# Nanobody substitutions against a GIY-YIG domain-containing protein

The target is a GIY-YIG domain-containing protein from a viral metagenome, or possibly one domain of it.

Target sequence: MWNVYLLEDLDHKRTYVGATLDIHRRLLQHNGIQAGGARATSGREWSRVCHVTGFPHQKSALQFEWKWKNLSKKEVGKTALGRRIQALIVLLNLEQSTSKATDYKEYVDNLQVVWEDSRNVVDV

Starting nanobody, numbered sequentially along the chain: QVQLQESGGGLVQPGGSLRLSCAASGTFIEYHRTGWYRQAPGKERELVASILMDGNTRYAESVEGRFTISRDNVKNTLYLQMNSLKPEDTAMYYCRDYFRNSWGQGTQVTVSS

Computed backbone of the complex, before any changes:
Amino acid sequence: MWNVYLLEDLDHKRTYVGATLDIHRRLLQHNGIQAGGARATSGREWSRVCHVTGFPHQKSALQFEWKWKNLSKKEVGKTALGRRIQALIVLLNLEQSTSKATDYKEYVDNLQVVWEDSRNVVDV
Amino acid sequence: QVQLQESGGGLVQPGGSLRLSCAASGTFIEYHRTGWYRQAPGKERELVASILMDGNTRYAESVEGRFTISRDNVKNTLYLQMNSLKPEDTAMYYCRDYFRNSWGQGTQVTVSS
């Protein structure tokens, strides 16, 4: 099952969006506990804010990940986390994630956002 | 905390109508995709209708033309108007906020003569 996930570092200053088959192993990699992390996450400690599951295939997850990143760049807000969260709200309100994601409307209703951070980051 | 409370279910004859309500607190449904799902005994939960922030709607094929989803942003309440009800519409109906991934407790709709 493909997942698209959102990380925040322990200082609450940086965020990362990624896609994976194994959110637990991937977090260990980002935290440098296992090999195979990412350059953008190197040297920091990360926790998972949420992950989105229910994608029918890798392509749909990668398109969702890309659009989430793209929308985040367009968001106006003071914090990196706030921009990612607002972008997710926008993404879930689209009829299509990308111009080539014609099946988005067929699977968006099956997606589930799993909130993992105990803070009330989602009270917007 | 986020709470969604459904109401308006009941027993109705075939061809009848019901209006379901979902009162939301702890979140503003105006800004989120929201929807109604249903689950009949022995079946998987299925989408009935959803509504986007901009007001665009989607319907399951089995209910299109008979059901209408709407919301009242002042009351923070989601509605499902169900007309021309059939026995196969019998189910527990749930409202959902997609972003919050929050569900109500459900309201039973039973269509029977």

All structures and outcomes here are computational predictions, not measurements.

## The hydrophobic patch and its surroundings

The first design makes the substitution Phe99→Leu in CDR3. Phe99 sits against the target's Ile85, Leu88, Ile89, Leu92, Trp115 and Val122, and its backbone hydrogen-bonds to Trp115. As a result of the substitution, much of the predicted affinity is lost. No reliable binding pose emerges, possibly because leucine is too small to span this hydrophobic patch. Phe99 stays.

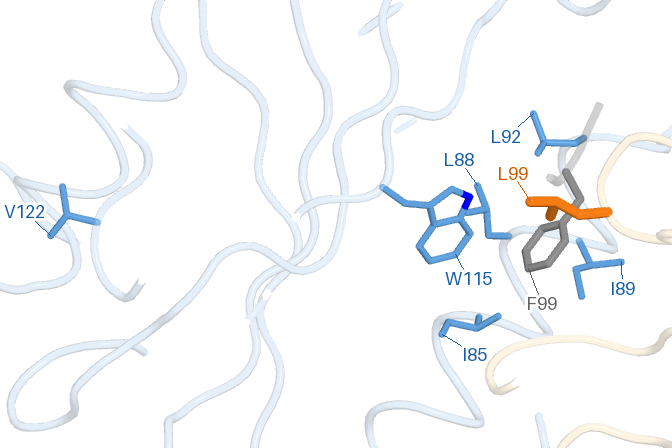
Phe99→Leu, with the old side chain in gray, the new one in orange, and target residues Ile85, Leu88, Ile89, Leu92, Trp115 and Val122 in blue. Each close-up shows one of several predicted models, with close polar atoms joined by dashes; the text goes by what most predictions agree on, which may be fewer bonds.

Phe28→Ile changes a CDR1 residue that has no consistent contact with the target. The modelled interface is likely better than that of the starting design. Ile28 only grazes the target's Val124, so the contacts do not explain the gain. This becomes the working design, on which further substitutions are made.

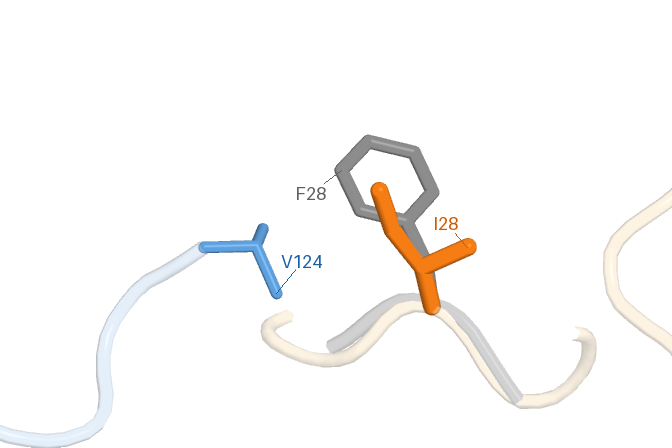
Phe28→Ile beside the target's Val124.

Asn101→Phe replaces a CDR3 residue that rests against the target's Gln112 and Val113 and hydrogen-bonds to the Val113 backbone. The predicted effect is strongly unfavorable for binding. The nanobody can no longer be placed with confidence, perhaps because a bulky nonpolar ring cannot match asparagine's polar fit against this strand. Asn101 is kept.

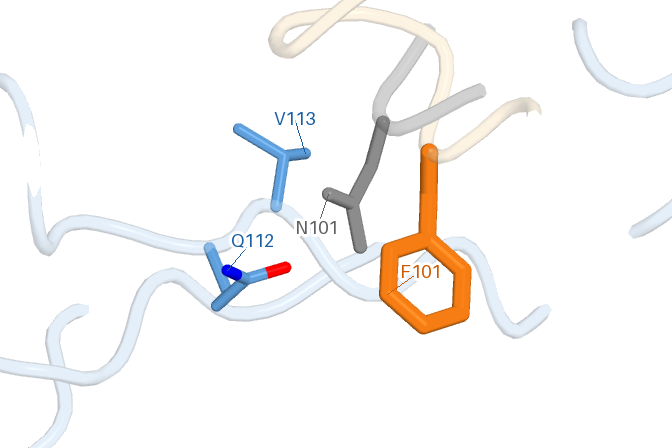
Asn101→Phe with the target's Gln112 and Val113.

Phe99→Met puts a flexible chain in place of the ring that contacts the target's hydrophobic patch. With this substitution, computed affinity falls sharply. There is no dependable pose, which suggests that hydrophobicity without the right shape is not enough here.

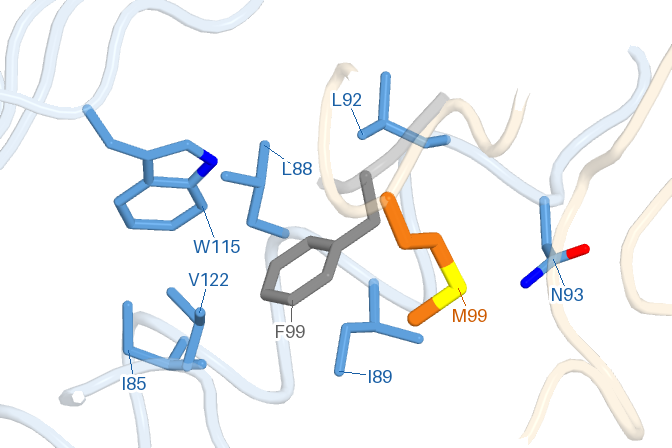
Phe99→Met overlaid on the earlier pose, among target residues including Ile85, Leu92 and Trp115.

## The target's backbone at Asp109 and Leu111

Arg96→Lys keeps the positive charge of a CDR3 residue that hydrogen-bonds to the target's backbone at both Asp109 and Leu111. The predicted interface is likely far worse than the working design's. Lys96 holds only the Leu111 bond, although the binder's Arg33 picks up a salt bridge to Asp109. Arginine's broad guanidinium group can probably bridge two carbonyls where lysine's single amine reaches one.

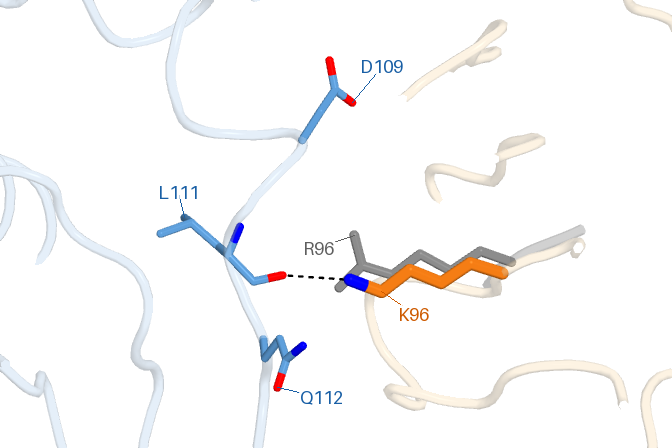
Arg96→Lys with the target's Asp109, Leu111 and Gln112.

## Around the target's Ile89 helix

His32→Thr alters a CDR1 residue that leans on the target's Ile89 in the working design. Its computed effect on binding is very unfavorable. Thr32 merely brushes the target's Asn93, and the binder's Tyr31 loses its backbone hydrogen bond to that residue, while Arg33 gains the Asp109 salt bridge. A short, branched side chain may support this loop less well than a ring.

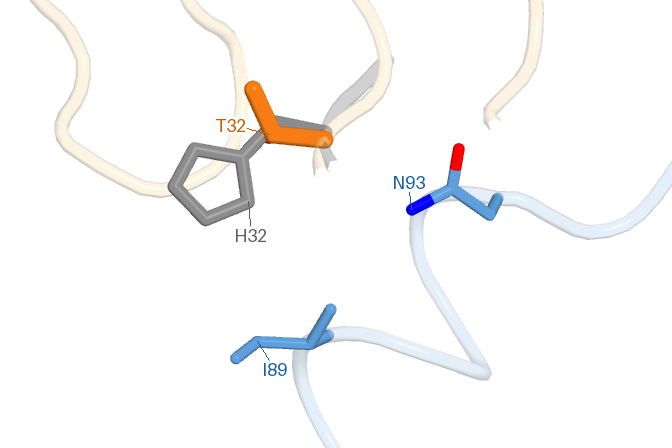
His32→Thr near the target's Ile89 and Asn93.

His32→Tyr offers a larger ring for the same contact with the target's Ile89. As a result, predicted affinity is essentially neither gained nor lost. Tyr32 also lies against Ile89, so either flat ring seems able to do the job. The working design keeps histidine.

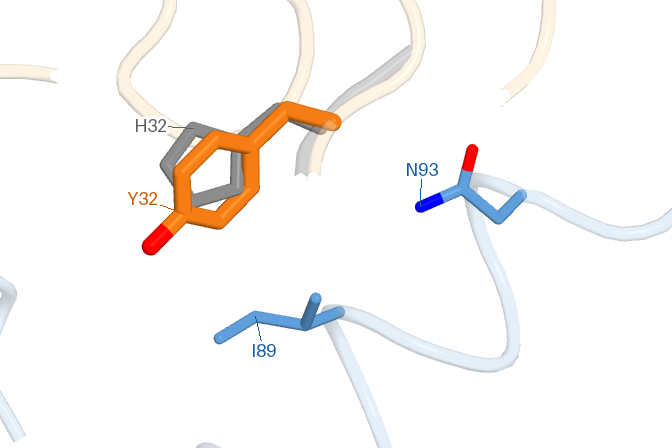
His32→Tyr near the target's Ile89 and Asn93.

Phe99→Leu comes up again, now alongside Ile28, removing the ring that meets the target's Ile89 and the surrounding patch. The modelled interface is likely much poorer than that of the working design. Once more no convincing pose is found, so the preference for phenylalanine appears to hold with either residue at position 28.

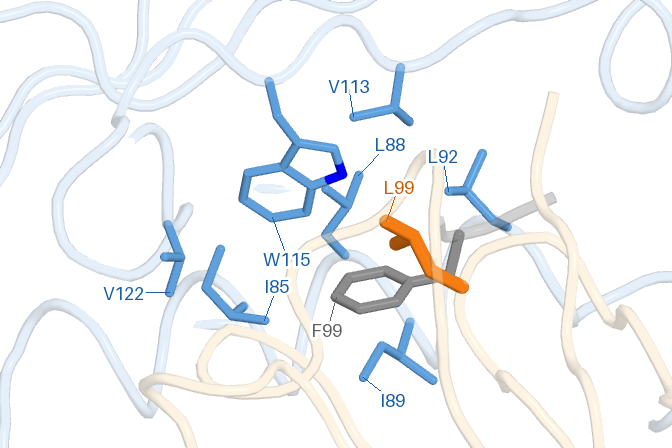
Phe99→Leu among target residues including Ile89, Leu92, Val113 and Trp115.

Phe99→Glu exchanges that same ring, with its contacts from the target's helix across to Trp115, for a carboxylate. The expected effect is highly unfavorable for binding. The prediction settles on no clear pose, and burying a charge among nonpolar side chains is a plausible cost.

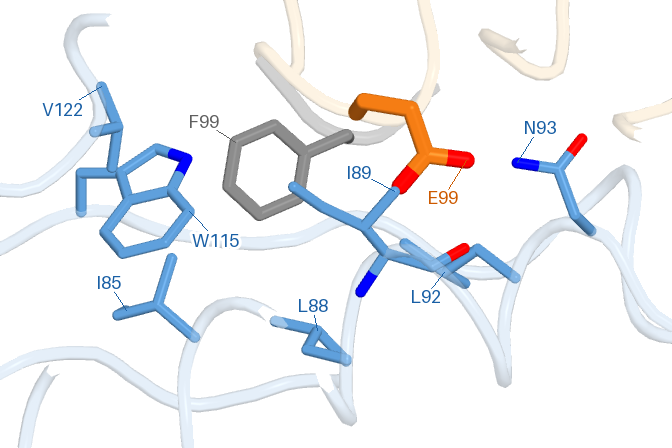
Phe99→Glu overlaid on the earlier pose, with target residues including Leu88, Ile89 and Trp115.

His32→Asn swaps the ring touching the target's Ile89 for a small amide. Predicted affinity drops as a result. Asn32 makes only glancing contact with Ile89 and Asn93, and Tyr31 again loses its backbone bond. Elsewhere on the binder, Arg33 gains the Asp109 salt bridge, Asn56 meets the target's Glu95, and Asp54 comes close to that like-charged glutamate. As with threonine, weaker packing and the missing Tyr31 bond may be responsible.

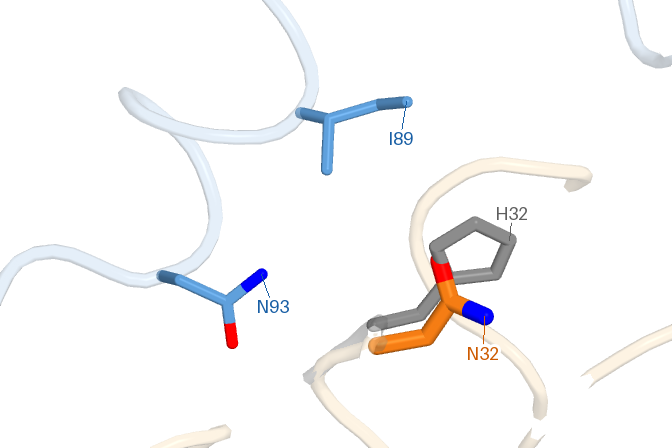
His32→Asn near the target's Ile89 and Asn93.

## The CDR3 contact surface

Phe99→Asn places a neutral amide where the ring contacts the target's hydrophobic patch. The computed interface is likely far inferior to the working design's. No trustworthy pose results. Asparagine is presumably too small and polar, so glutamate's charge is unlikely to be the only thing this site rejects.

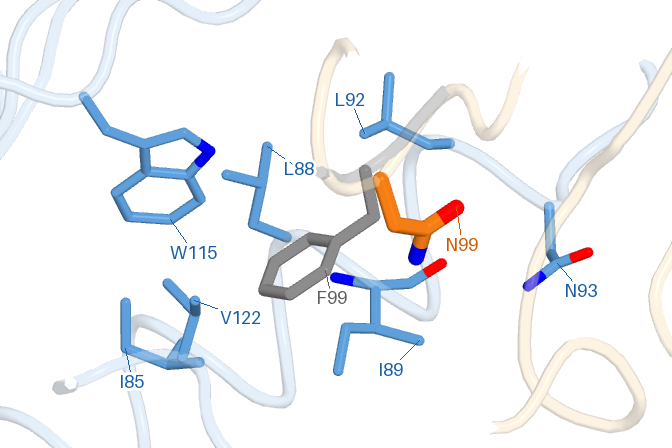
Phe99→Asn overlaid on the earlier pose, with target residues including Ile85, Leu92 and Trp115.

Arg96→Val replaces the side chain that links the target's Asp109 and Leu111 backbones. The modelled effect on binding is severely unfavorable. The complex has no well-defined pose. Valine's side chain can donate neither hydrogen bond, which fits the idea that this double grip anchors CDR3.

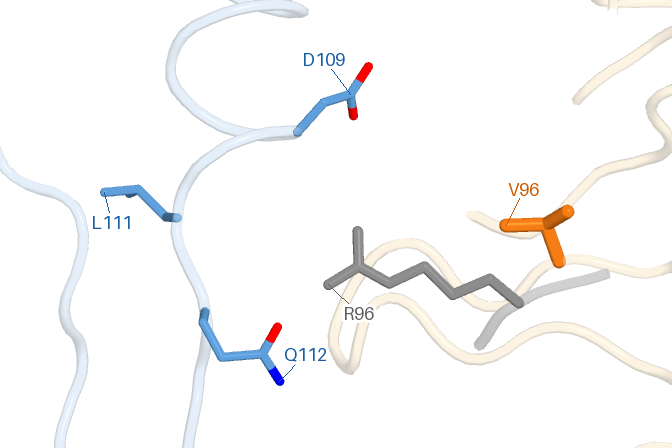
Arg96→Val with the target's Asp109, Leu111 and Gln112.

Arg100→Trp changes a residue that touches the target's Val122, hydrogen-bonds to its backbone and forms a salt bridge with Asp123. Through this substitution, predicted affinity is gained. Trp100 lies across the target's Trp115, Val121 and Val122, while the binder's Phe99 gives up its Val122 contact. Covering more nonpolar surface apparently outweighs the lost polar interactions. Trp100 joins Ile28 in the working design.

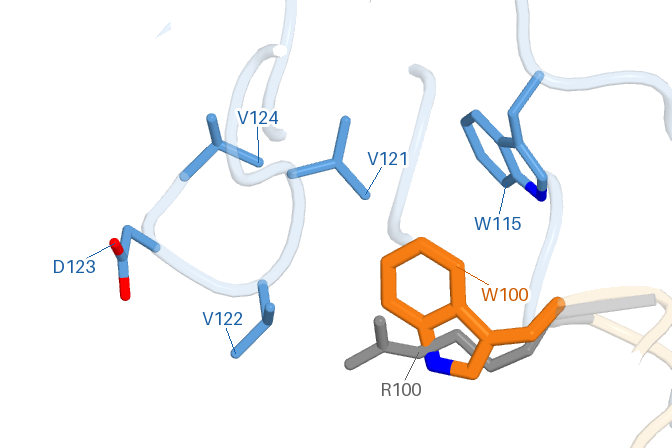
Arg100→Trp with the target's Trp115 and Val121 through Val124.

Trp100→Phe puts a smaller aromatic where the indole covers the target's Trp115, Val121 and Val122. The predicted interface is likely worse than that of the working design. Phe100 reaches only Val122, and the binder's Arg58 stops packing against the target's Lys105. One ring seems too small for this surface, so tryptophan stays.

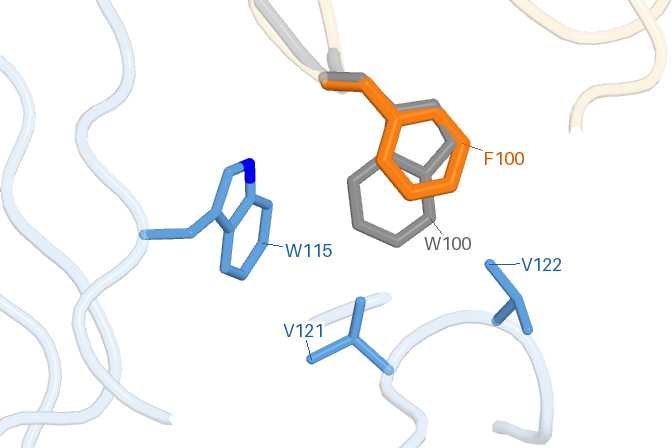
Trp100→Phe with the target's Trp115, Val121 and Val122.

Phe99→Tyr adds a hydroxyl to a ring that now contacts the target's Ile85, Leu88, Ile89, Leu92, Trp115 and Val121. The computed effect is strongly unfavorable for binding. Even this close analogue yields no reliable pose, perhaps because the site offers the hydroxyl neither room nor a partner.

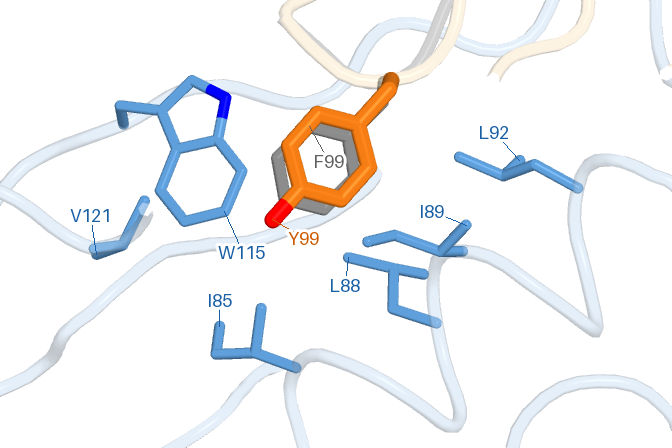
Phe99→Tyr overlaid on the earlier pose, with target residues including Leu88, Trp115 and Val121.

## CDR2 and the target's Asn93 and Glu95

Leu52→Asn replaces a CDR2 residue resting against the target's Asn93 and Glu95. Expected affinity rises as a result. Asn52 keeps the Asn93 contact and hydrogen-bonds to both the Asn93 backbone and Glu95. The binder's Arg33 leaves the target's Val108 but gains a bond to the Asn93 backbone and a salt bridge with Glu95. An amide of roughly leucine's size probably suits this polar stretch better, and it is carried forward.

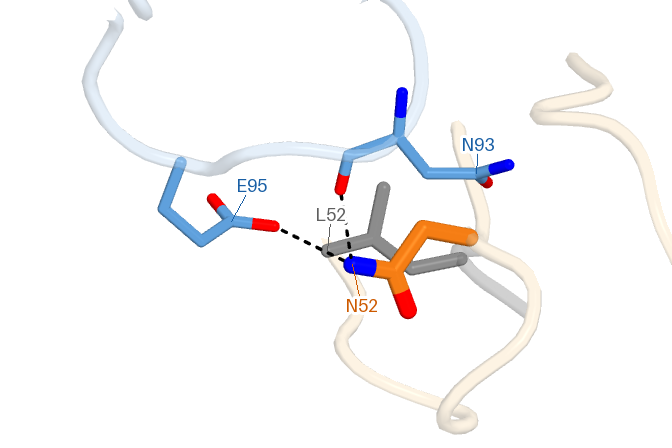
Leu52→Asn with the target's Asn93 and Glu95.

## The whole interface

The best design combines Phe28→Ile, Leu52→Asn and Arg100→Trp. Its interface is confidently predicted and ranks far above the starting one.

Final sequence: QVQLQESGGGLVQPGGSLRLSCAASGTIIEYHRTGWYRQAPGKERELVASINMDGNTRYAESVEGRFTISRDNVKNTLYLQMNSLKPEDTAMYYCRDYFWNSWGQGTQVTVSS

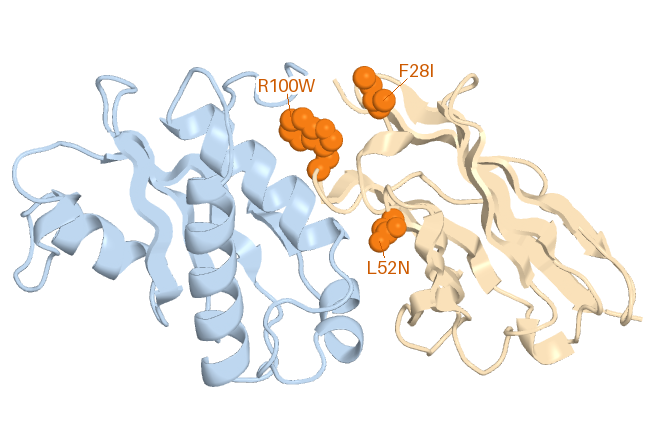
The final complex, with the target in pale blue, the binder in pale orange and side chains that differ from the start as orange spheres.

The predictions favor a binder anchored through CDR3, with phenylalanine at 99 in the hydrophobic patch, tryptophan at 100 covering the adjoining surface, and Arg96 and Asn101 hydrogen-bonding to the target's backbone. Beyond that loop, they favor histidine or tyrosine at 32 against the target's Ile89, and asparagine at 52 working with Arg33 around the target's Asn93 and Glu95. Isoleucine is preferred to phenylalanine at 28, for no clear structural reason.

They argue against aliphatic, polar or charged replacements for Phe99, even tyrosine, and against shorter side chains at 96, a bulky ring at 101, a smaller ring at 100 or small polar residues at 32.